# Swap by swap: a minibinder for a replicative DNA helicase

The target was the replicative DNA helicase of Amphritea atlantica.

Target sequence: MTMKPPLYDEIHQLALDIVNASAAEDQRSIWSAYHDLELLCKSAEVNGQSHPFHWKTLADFTTAASAALNIYKKALNSAEQYDLVKYVASIKIAMAELYAEAGDSEKGVMIAKEANEAAKLTSDLELKREISEFLLQHS

Starting minibinder: MAREELSRLIEALRRLARADRRLSAIELRARRWARDAMEYADPEEAEEIVRALERILEIFERLRRR

The two are predicted to dock like this:
């Protein structure tokens, strides 16, 4: 049984709120839930409860690519500090896709190769496949 | 089971993200949150995650019918 990160239940509900508001095209509710999620991530960090799940989730829901990349970097630092290799791989492939979307395929490939190395330490076949497909497409 | 259904939904969204840009960034990247969240989810939470991704796919299917 995998232990829940601190604040998992709160983040779970906020993420559902964001998805449901997006489906309903309710921009005000998206912004409200996103803002609450950001405050939760900051509070957890101040209280020594930070976990890569926190910042990664905020980045996943961040629409502006440059802002999302900055937040993924925060999540990555946390994942690397605690040697959470699955998070390292998943964050790096998310960043790689954002760089490629911004036209920086060279940086995207570089980071995806790093994701691939981290993924070798996991048993997550779907994550490994995603990274391999990215590299084939962009290399 | 919920994990298997999630895997199918994530793969569908990954293919759509590469082929069609009509979904918002939030909707496309929600699959990434869902993968992480499923690792910790109890059965009720797991079903909520699956339903969230199903809703996104339903939106895309409505857009495709045009």
């Amino acid at each position: 049984m995998t232990m829940k990160p601190p604040l998992y239940d709160e983040i779970h509900q906020l993420a559902l709120d964001i998805v449901n508001a997006s489906a309903a095209e309710d921009q005000r509710s998206i912004w409200s839930a996103y803002h609450d999620l950001e405050l939760l991530c900051k509070s957890a960090e101040v209280n020594g409860q930070s976990h890569p799940f926190h910042w990664k989730t905020l980045a996943d829901f961040t629409t502006a690519a440059s802002a999302a990349l900055n937040i993924y970097k925060k999540a990555l630092n946390s994942a690397e500090q605690y040697d959470l290799v699955k998070y390292v791989a998943s964050i790096k492939i998310a960043m790689a896709e954002l760089y490629a979307e911004a036209g920086d395929s060279e940086k995207g490939v570089m980071i995806a190769k790093e994701a691939n190395e981290a993924a070798k330490l996991t048993s997550d076949l779907e994550l490994k496949r995603e990274i391999s497909e990215f590299l084939l497409q962009h290399s | 089971m919920a994990r298997e259904e999630l895997s199918r939904l994530i793969e569908a969204l990954r293919r759509l993200a590469r082929a069609d840009r009509r979904l918002s960034a939030i909707e496309l990247r929600a699959r990434r949150w869902a993968r992480d969240a499923m690792e910790y989810a109890d059965p009720e939470e797991a079903e909520e995650i699956v339903r969230a991704l199903e809703r996104i796919l339903e939106i895309f299917e409505r857009l495709r019918r045009r």

All structures and binding effects described here were predicted by a model, and none was measured in an experiment.

## Arg32 to Met, Ala37 to Tyr, Tyr40 to His, Arg55 to Gln

With these four swaps, the binder was expected to bind less tightly, so the starting design stayed. In the binder's second helix, Met32 still lay against the target's Ala94 but lacked the charge for arginine's salt bridges to Glu97 and Glu130. Tyr37 traded a backbone hydrogen bond with target Tyr8 for a hydrogen bond to Thr57, while His40 and Gln55 kept similar partners. No single swap could be blamed.

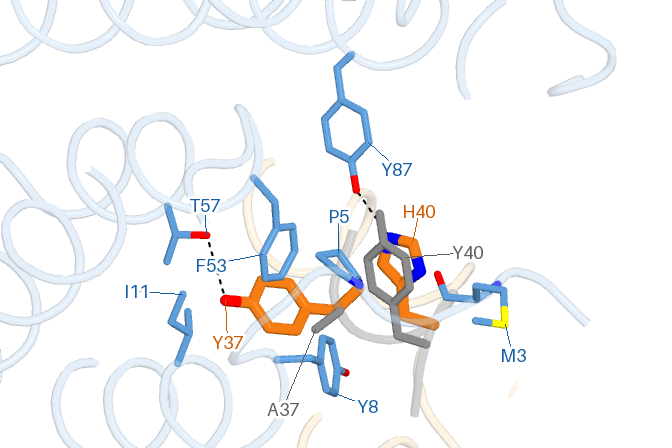
Tyr40 to His and Ala37 to Tyr, with old side chains gray, new ones orange, and target residues including Tyr8, Thr57 and Tyr87 blue. The close-ups each come from a single predicted structure, whose polar contacts are dashed; the discussion ignores those that don't recur across predictions.

## Leu23 to Ala, Glu45 to Gln

The predicted consequence of Leu23 to Ala and Glu45 to Gln was preserved binding, and neither was kept. In the third helix, Gln45 replaced a salt bridge to the target's Lys4 and a like-charge encounter with Asp9 with hydrogen bonds to both, still resting on Tyr8 and His12. Losing an attraction and a repulsion together may have evened out. The binder's loop residue Ala23 gained contacts with target Glu97 and Glu101.

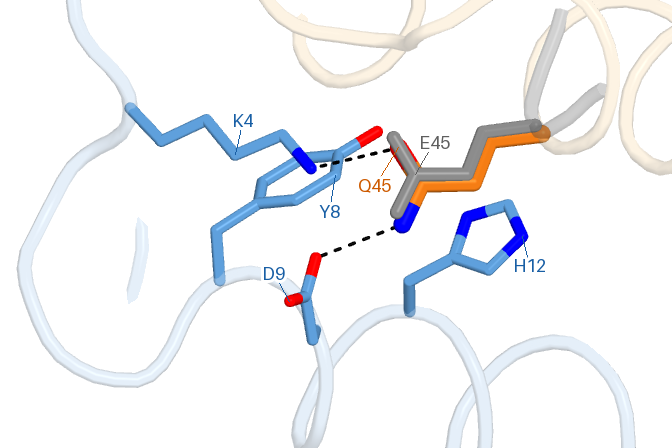
Glu45 to Gln beside the target's Lys4, Tyr8, Asp9 and His12.

## Arg29 to His, Trp33 to Ile

With Arg29 to His and Trp33 to Ile in place, the binder was predicted to fall far short of the best design so far. In the second helix, Trp33 had nestled among the target's Ala15, Phe53, Thr57 and Phe61, while Arg29 hydrogen-bonded to nearby target backbone. The discarded candidate could not be placed reliably. Isoleucine may have been too small to replace an aromatic ring, though losing Arg29 could also have mattered.

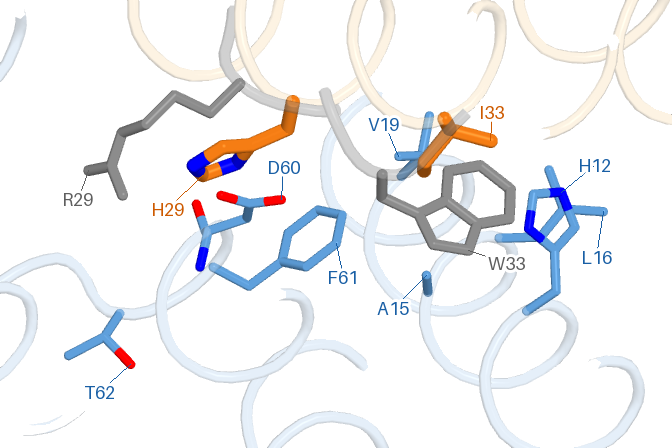
Trp33 to Ile and Arg29 to His near the target's Ala15, Asp60, Phe61 and Thr62.

## Ala25 to Val, Arg35 to Lys, Asp36 to Asn, Glu45 to Leu

Carrying these swaps, the binder was modelled to bind far worse than the best design so far, and they were dropped. Asn36 and Leu45 lost the salt bridges to the target's Lys56 and Lys4, respectively, along with close packing. Val25 lost hold of target Thr63, and Lys35 only brushed Glu130. Loosening several sites at once probably added up.

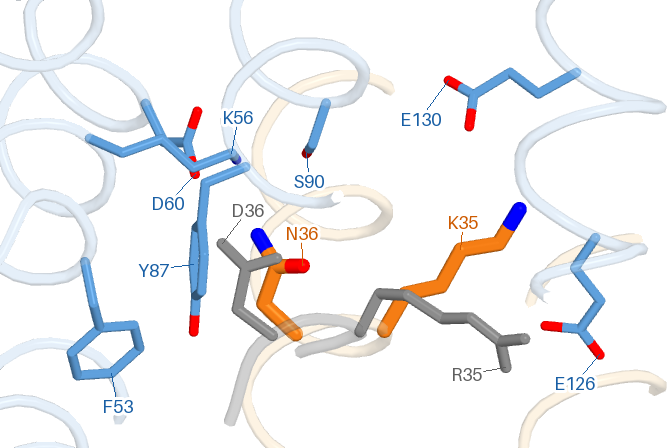
Asp36 to Asn and Arg35 to Lys near the target's Lys56, Asp60 and Glu130.

## Arg14 to Tyr, Glu39 to Tyr

Arg14 to Tyr and Glu39 to Tyr, both in the binding region, had a neutral predicted influence on binding and were not adopted. Salt bridges to the target's Glu133 and Lys86 disappeared. Tyr14, in the first helix, made only glancing contact, while Tyr39 leaned on target Thr2. Neither bridge seemed essential.

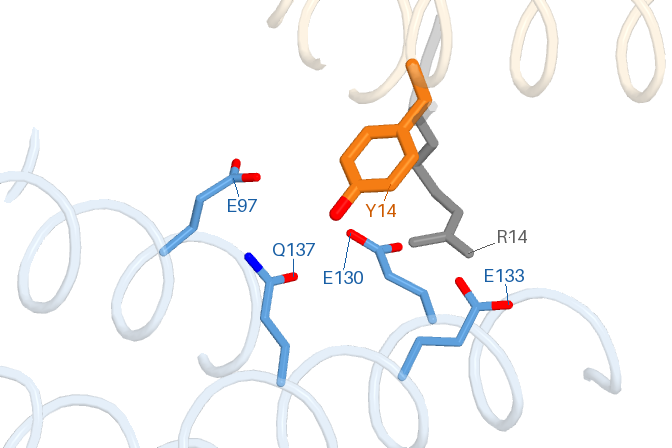
Arg14 to Tyr with the target's Glu97, Glu130, Glu133 and Gln137.

## Glu45 to Asp, Ala52 to Phe

Per the model, Glu45 to Asp with Ala52 to Phe probably lowered affinity, and both were set aside. The shorter Asp45 kept the bridge to the target's Lys4 and the unfavorable proximity to Asp9, but lost its packing against Tyr8 and His12. Phe52 reached beyond target Val19 to Leu16 and Phe61. Either lost reach or added bulk on the third helix could have been responsible.

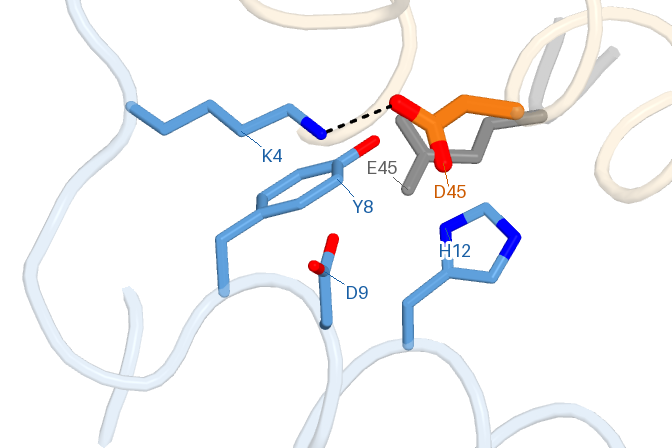
Glu45 to Asp beside the target's Lys4, Tyr8, Asp9 and His12.

## Arg32 to His, Ile49 to Gln, Ala52 to Val, Arg55 to Leu

With these swaps, the binder was expected to bind much less tightly, and none was retained. His32 reduced arginine's salt bridges to a hydrogen bond with the target's Glu97, and Leu55 could not hydrogen-bond to Asn20. Gln49 bonded to target His12 where isoleucine had packed, and Val52 added contact with Leu16. The unchanged binder residue Ala37 lost target Tyr8, suggesting a shift in the overall fit.

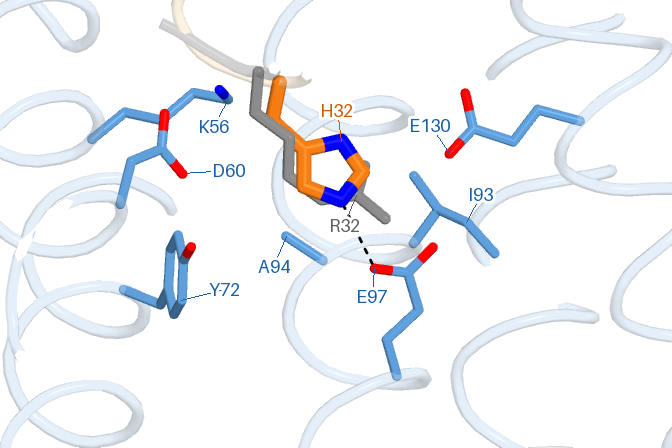
Arg32 to His among the target's Lys56, Ala94, Glu97 and Glu130.

## Ala25 to Arg, Pro43 to Glu

The computed consequence of Ala25 to Arg and Pro43 to Glu was essentially unchanged binding, so the starting design remained. Where alanine had simply touched the target's Thr63, Arg25 hydrogen-bonded to that residue's backbone and paired with Glu101. Binder position 43 had no lasting contact either way. New polar contacts compete with water, which may explain the lack of gain.

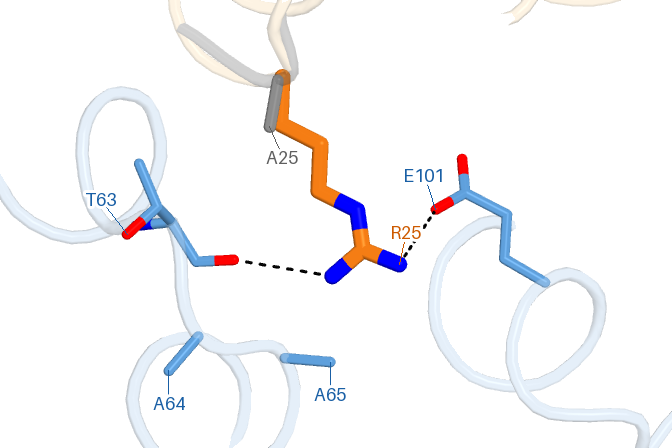
Ala25 to Arg near the target's Thr63 and Glu101.

## Arg14 to Tyr, Ala30 to Gly, Asp36 to Arg, Arg55 to His

With these swaps in place, the binder was predicted to underperform the best design so far by a wide margin. No dependable binding arrangement emerged, and the candidate was dropped. Arg36 reversed a charge that had paired with the target's Lys56, while Gly30 removed a methyl group from against Phe61 and may have loosened the binder's second helix. Both were plausible causes, but neither was tested alone.

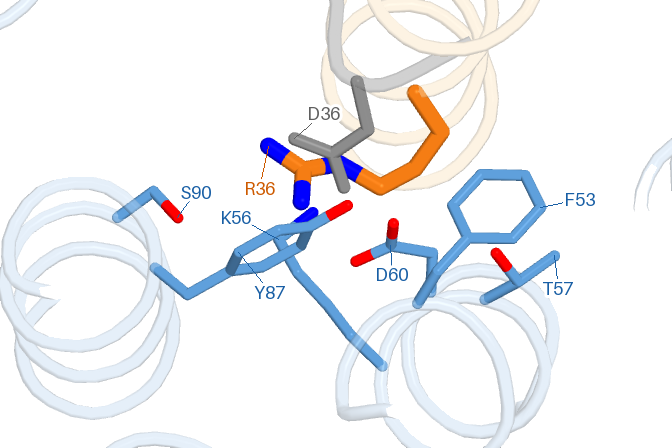
Asp36 to Arg, overlaid on the earlier design's pose, near the target's Phe53, Lys56 and Asp60.

## Arg14 to Gln, Glu39 to Val, Tyr40 to Arg, Ala41 to Trp

Carrying these swaps, the binder was expected to bind far worse than the best design so far. It was rejected, and its position on the target was uncertain. The binder's Tyr40 had lain along the target's Thr2 through Pro5 and Tyr8, hydrogen-bonding to Tyr87. Arginine may have suited that site poorly, and a bulky Trp41 in the adjoining binder loop may have added strain.

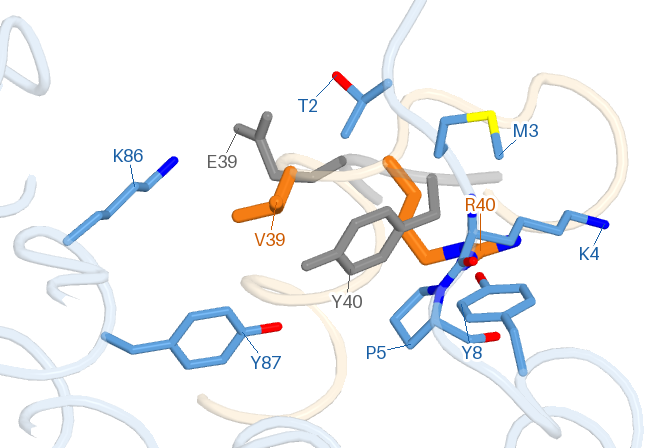
Tyr40 to Arg and Glu39 to Val, overlaid on the earlier design's pose, near the target's Pro5, Tyr8, Lys86 and Tyr87.

## Arg18 to Lys, Ala25 to Arg, Glu45 to Gln, Arg55 to Asn

These swaps in the binding region had little net influence on predicted binding and were not kept. Lys18 and Arg25 formed salt bridges with the target's Glu133 and Glu101, respectively. Gln45 again hydrogen-bonded to target Lys4 and Asp9, while Asn55 only grazed Asn20, arginine's former partner. Once more, new salt bridges brought no overall advantage.

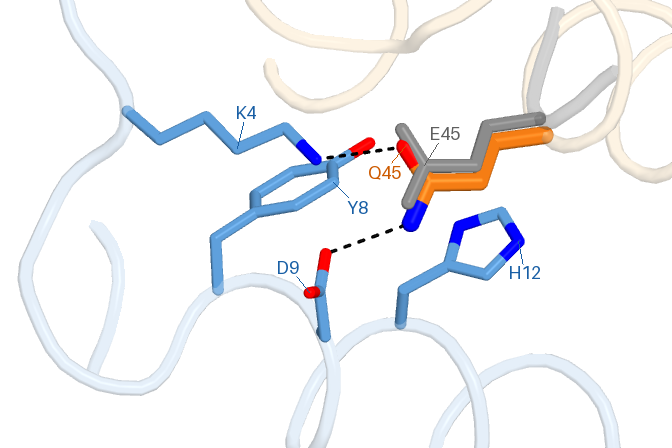
Glu45 to Gln with the target's Lys4, Tyr8, Asp9 and His12.

## Ile26 to Ser, Glu27 to Leu, Ala37 to Lys, Arg55 to Tyr

With these swaps, the binder was expected to bind far less tightly, and it was discarded. The modelled complex was too uncertain to interpret, leaving only the old contacts as clues. Small, polar Ser26 probably could not reproduce isoleucine's packing against the target's Ile18 and Phe61. Lys37 put a long, charged chain where alanine had met target Tyr8 and Phe53, and Leu27 removed a hydrogen-bonding partner for Ser22.

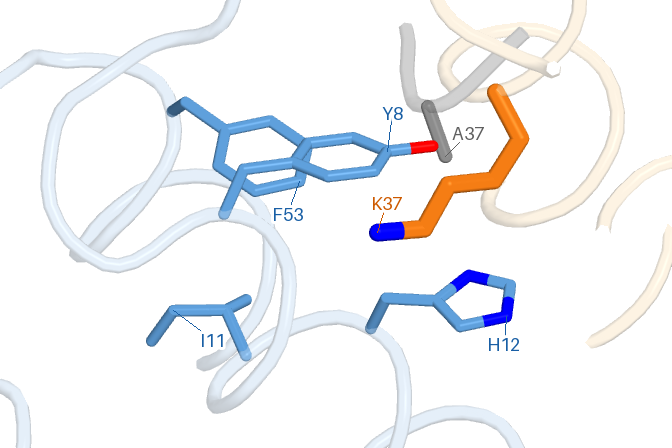
Ala37 to Lys near the target's Tyr8, Ile11, His12 and Phe53.

## Trp33 to Phe, Ile59 to His

The predicted consequence of Trp33 to Phe and Ile59 to His was strengthened binding, making this the best design so far. Phe33 kept tryptophan's packing against the target's Ala15, Phe53, Thr57 and Phe61, so a smaller aromatic ring apparently sufficed. In the third helix, His59 retained contact with target Ala23 and added packing and a hydrogen bond to Glu25, a bond that isoleucine's side chain cannot make. Both swaps were carried forward, their separate contributions unknown.

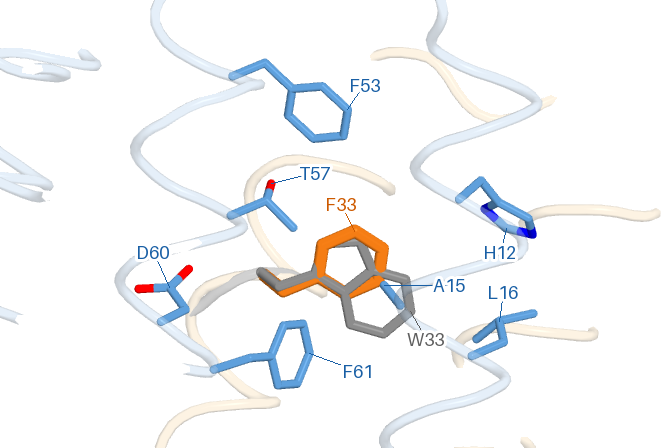
Trp33 to Phe among the target's Ala15, Phe53, Thr57 and Phe61.

## Arg32 to Ser, Arg55 to Asn

With Arg32 to Ser and Arg55 to Asn in place, the binder was predicted to roughly match the best design so far, which stayed. Ser32 gave up salt bridges to the target's Glu97 and Glu130 but gained hydrogen bonds to Lys56 and Asp60, perhaps in compensation. Asn55 preserved the bond to target Asn20. Losing Arg32's bridges therefore did not fully explain the earlier setbacks.

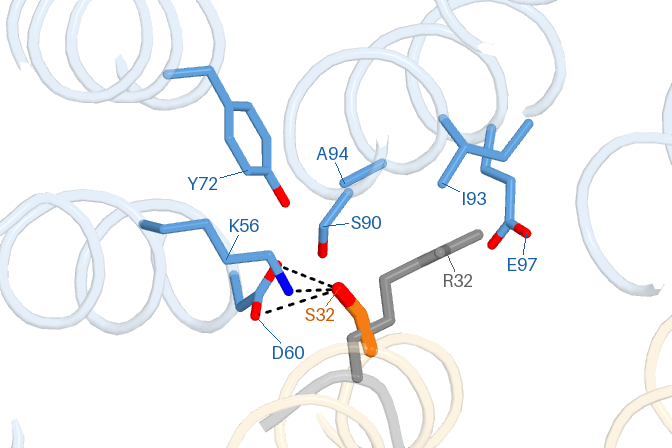
Arg32 to Ser near the target's Lys56, Asp60 and Glu97.

## Arg14 to Ser, Ser24 to Thr, Glu45 to Trp, Ala52 to Ile

Carrying these swaps, the binder was computed to bind much worse than the best design so far. It found no convincing placement and was dropped. Trp45 removed the charge that had paired with the target's Lys4 and may have crowded Tyr8 and His12. Ile52 added bulk where alanine had skimmed target Leu16 and Val19, but the cause remained unresolved.

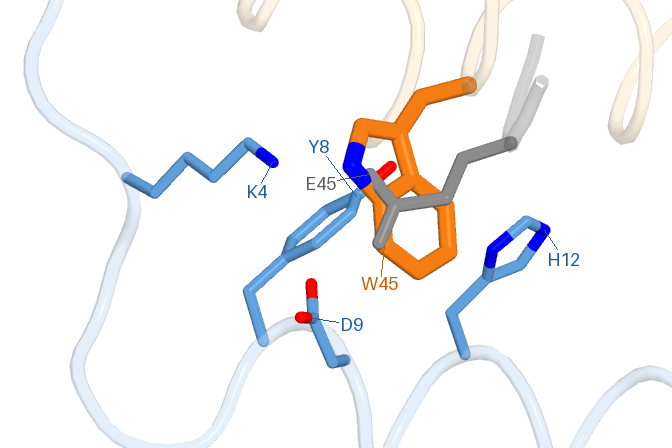
Glu45 to Trp beside the target's Lys4, Tyr8, Asp9 and His12.

## Arg14 to Met, Glu27 to Arg, Tyr40 to Gln, Asp42 to Pro

Per the model, these swaps probably lowered affinity sharply, and none survived. How the candidate would sit on the target was unclear. Gln40 removed the ring that had rested on the target's Pro5, Tyr8 and their neighbors, while Pro42 may have reshaped the loop leading into the binder's third helix. The other swaps could have contributed too.

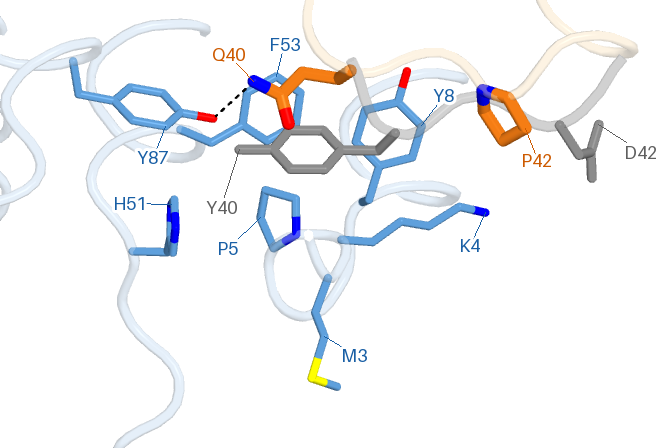
Tyr40 to Gln and Asp42 to Pro near the target's Lys4, Pro5, Tyr8 and Tyr87.

## Ala25 to Arg, Arg31 to His, Ile49 to Leu, Arg55 to Asn

These swaps in the binding region were predicted to favor binding, and all four joined the best design so far. Arg25 again reached the target's Thr63 backbone and Glu101, while His31 gave up salt bridges to Glu97 and Glu130. Leu49 still rested on target His12, and Asn55 still bonded to Asn20. The binder's Ile26 also regained target Ile18. The contacts did not clearly explain the gain, since Arg25 and Asn55 had already appeared in neutral candidates.

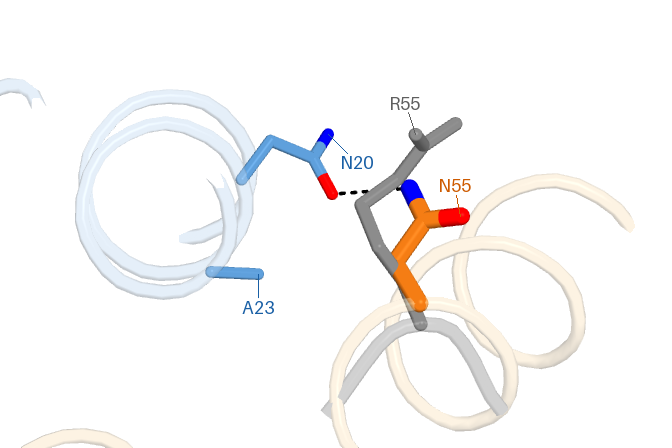
Arg55 to Asn beside the target's Asn20 and Ala23.

## Arg18 to Gly, Arg32 to Gln, Arg62 to Ser, Arg66 to Met

With these swaps, the binder was expected to bind much less tightly, so the arginines stayed. Gly18 and Ser62 lost hydrogen bonds to the target's Gln137 and Ala23 backbone, and Met66 lost a salt bridge to its Glu25. Gln32 offered hydrogen bonds to target Glu97 and Glu130 in place of a salt bridge. Removing so much positive charge opposite an acidic surface was a plausible cause.

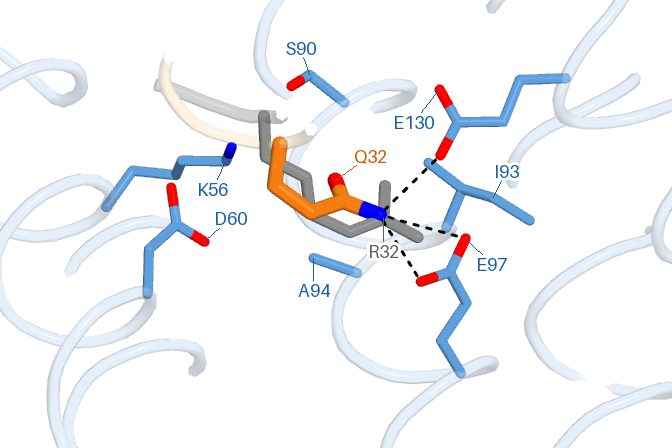
Arg32 to Gln among the target's Lys56, Ala94, Glu97 and Glu130.

## Arg14 to Tyr, Asn55 to Ile

The modelled consequence of Arg14 to Tyr and Asn55 to Ile was preserved binding, and neither was adopted. Tyr14 stayed against the target's Glu130 and turned the salt bridge with Glu133 into a hydrogen bond. Ile55 lost the bond to target Asn20, while binder Glu11 gained a salt bridge to target Arg129, possibly offsetting the losses.

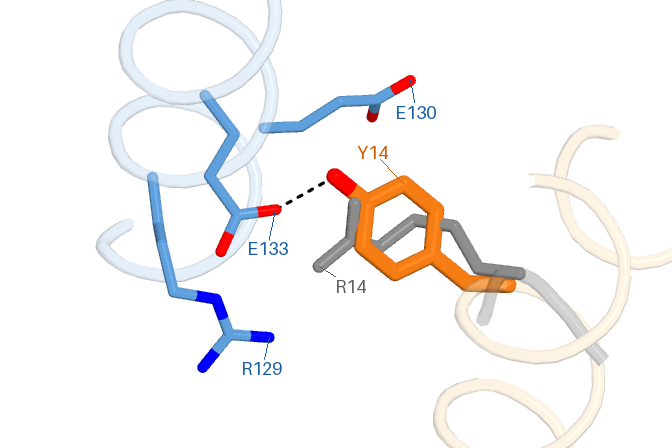
Arg14 to Tyr near the target's Arg129, Glu130 and Glu133.

## The final design

The overall best combined Trp33 to Phe and Ile59 to His with Ala25 to Arg, Arg31 to His, Ile49 to Leu and Arg55 to Asn. It was predicted to bind far better than the starting design, with a confidently modelled interface.

Final sequence: MAREELSRLIEALRRLARADRRLSRIELRAHRFARDAMEYADPEEAEELVRALENILEHFERLRRR

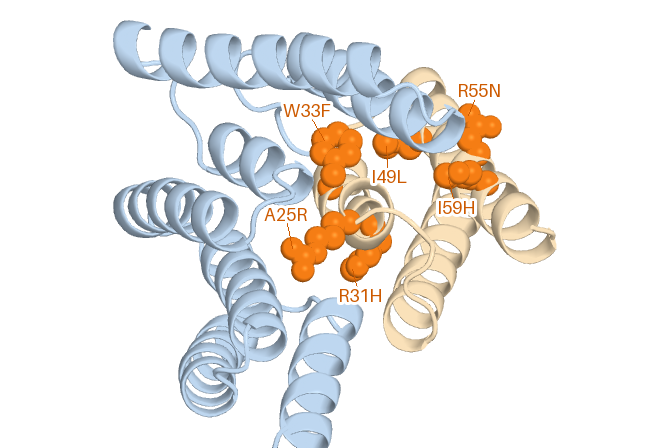
The final complex, with the target pale blue, the binder pale orange and side chains that differ from the start as orange spheres.

## What this target wanted from a binder

The predictions favored an interface centered on the binder's second helix: an aromatic ring at position 33 against the target's Phe53 and Phe61, hydrophobic Ile26 against its Ile18 and Phe61, acidic Asp36 facing its Lys56, and Tyr40 by its Pro5, Tyr8 and Tyr87. Every candidate that abandoned one of these features fared worse, although always alongside other swaps.

On the third helix, they favored glutamate or glutamine at position 45, polar and long enough to reach the target's Lys4 while lying on Tyr8 and His12. Leucine or isoleucine at binder position 49 suited target His12, and histidine at 59 suited target Glu25. Binder positions 14 and 55 tolerated some quite different side chains.

The predictions argued against enlarging the binder's Ala37 or Ala52, or stripping several arginines at once, though these warnings also came from combined swaps. Individual salt bridges were often dispensable, and adding one was no guarantee of progress. The favored designs kept their aromatic and hydrophobic packing intact and adjusted the polar contacts around it.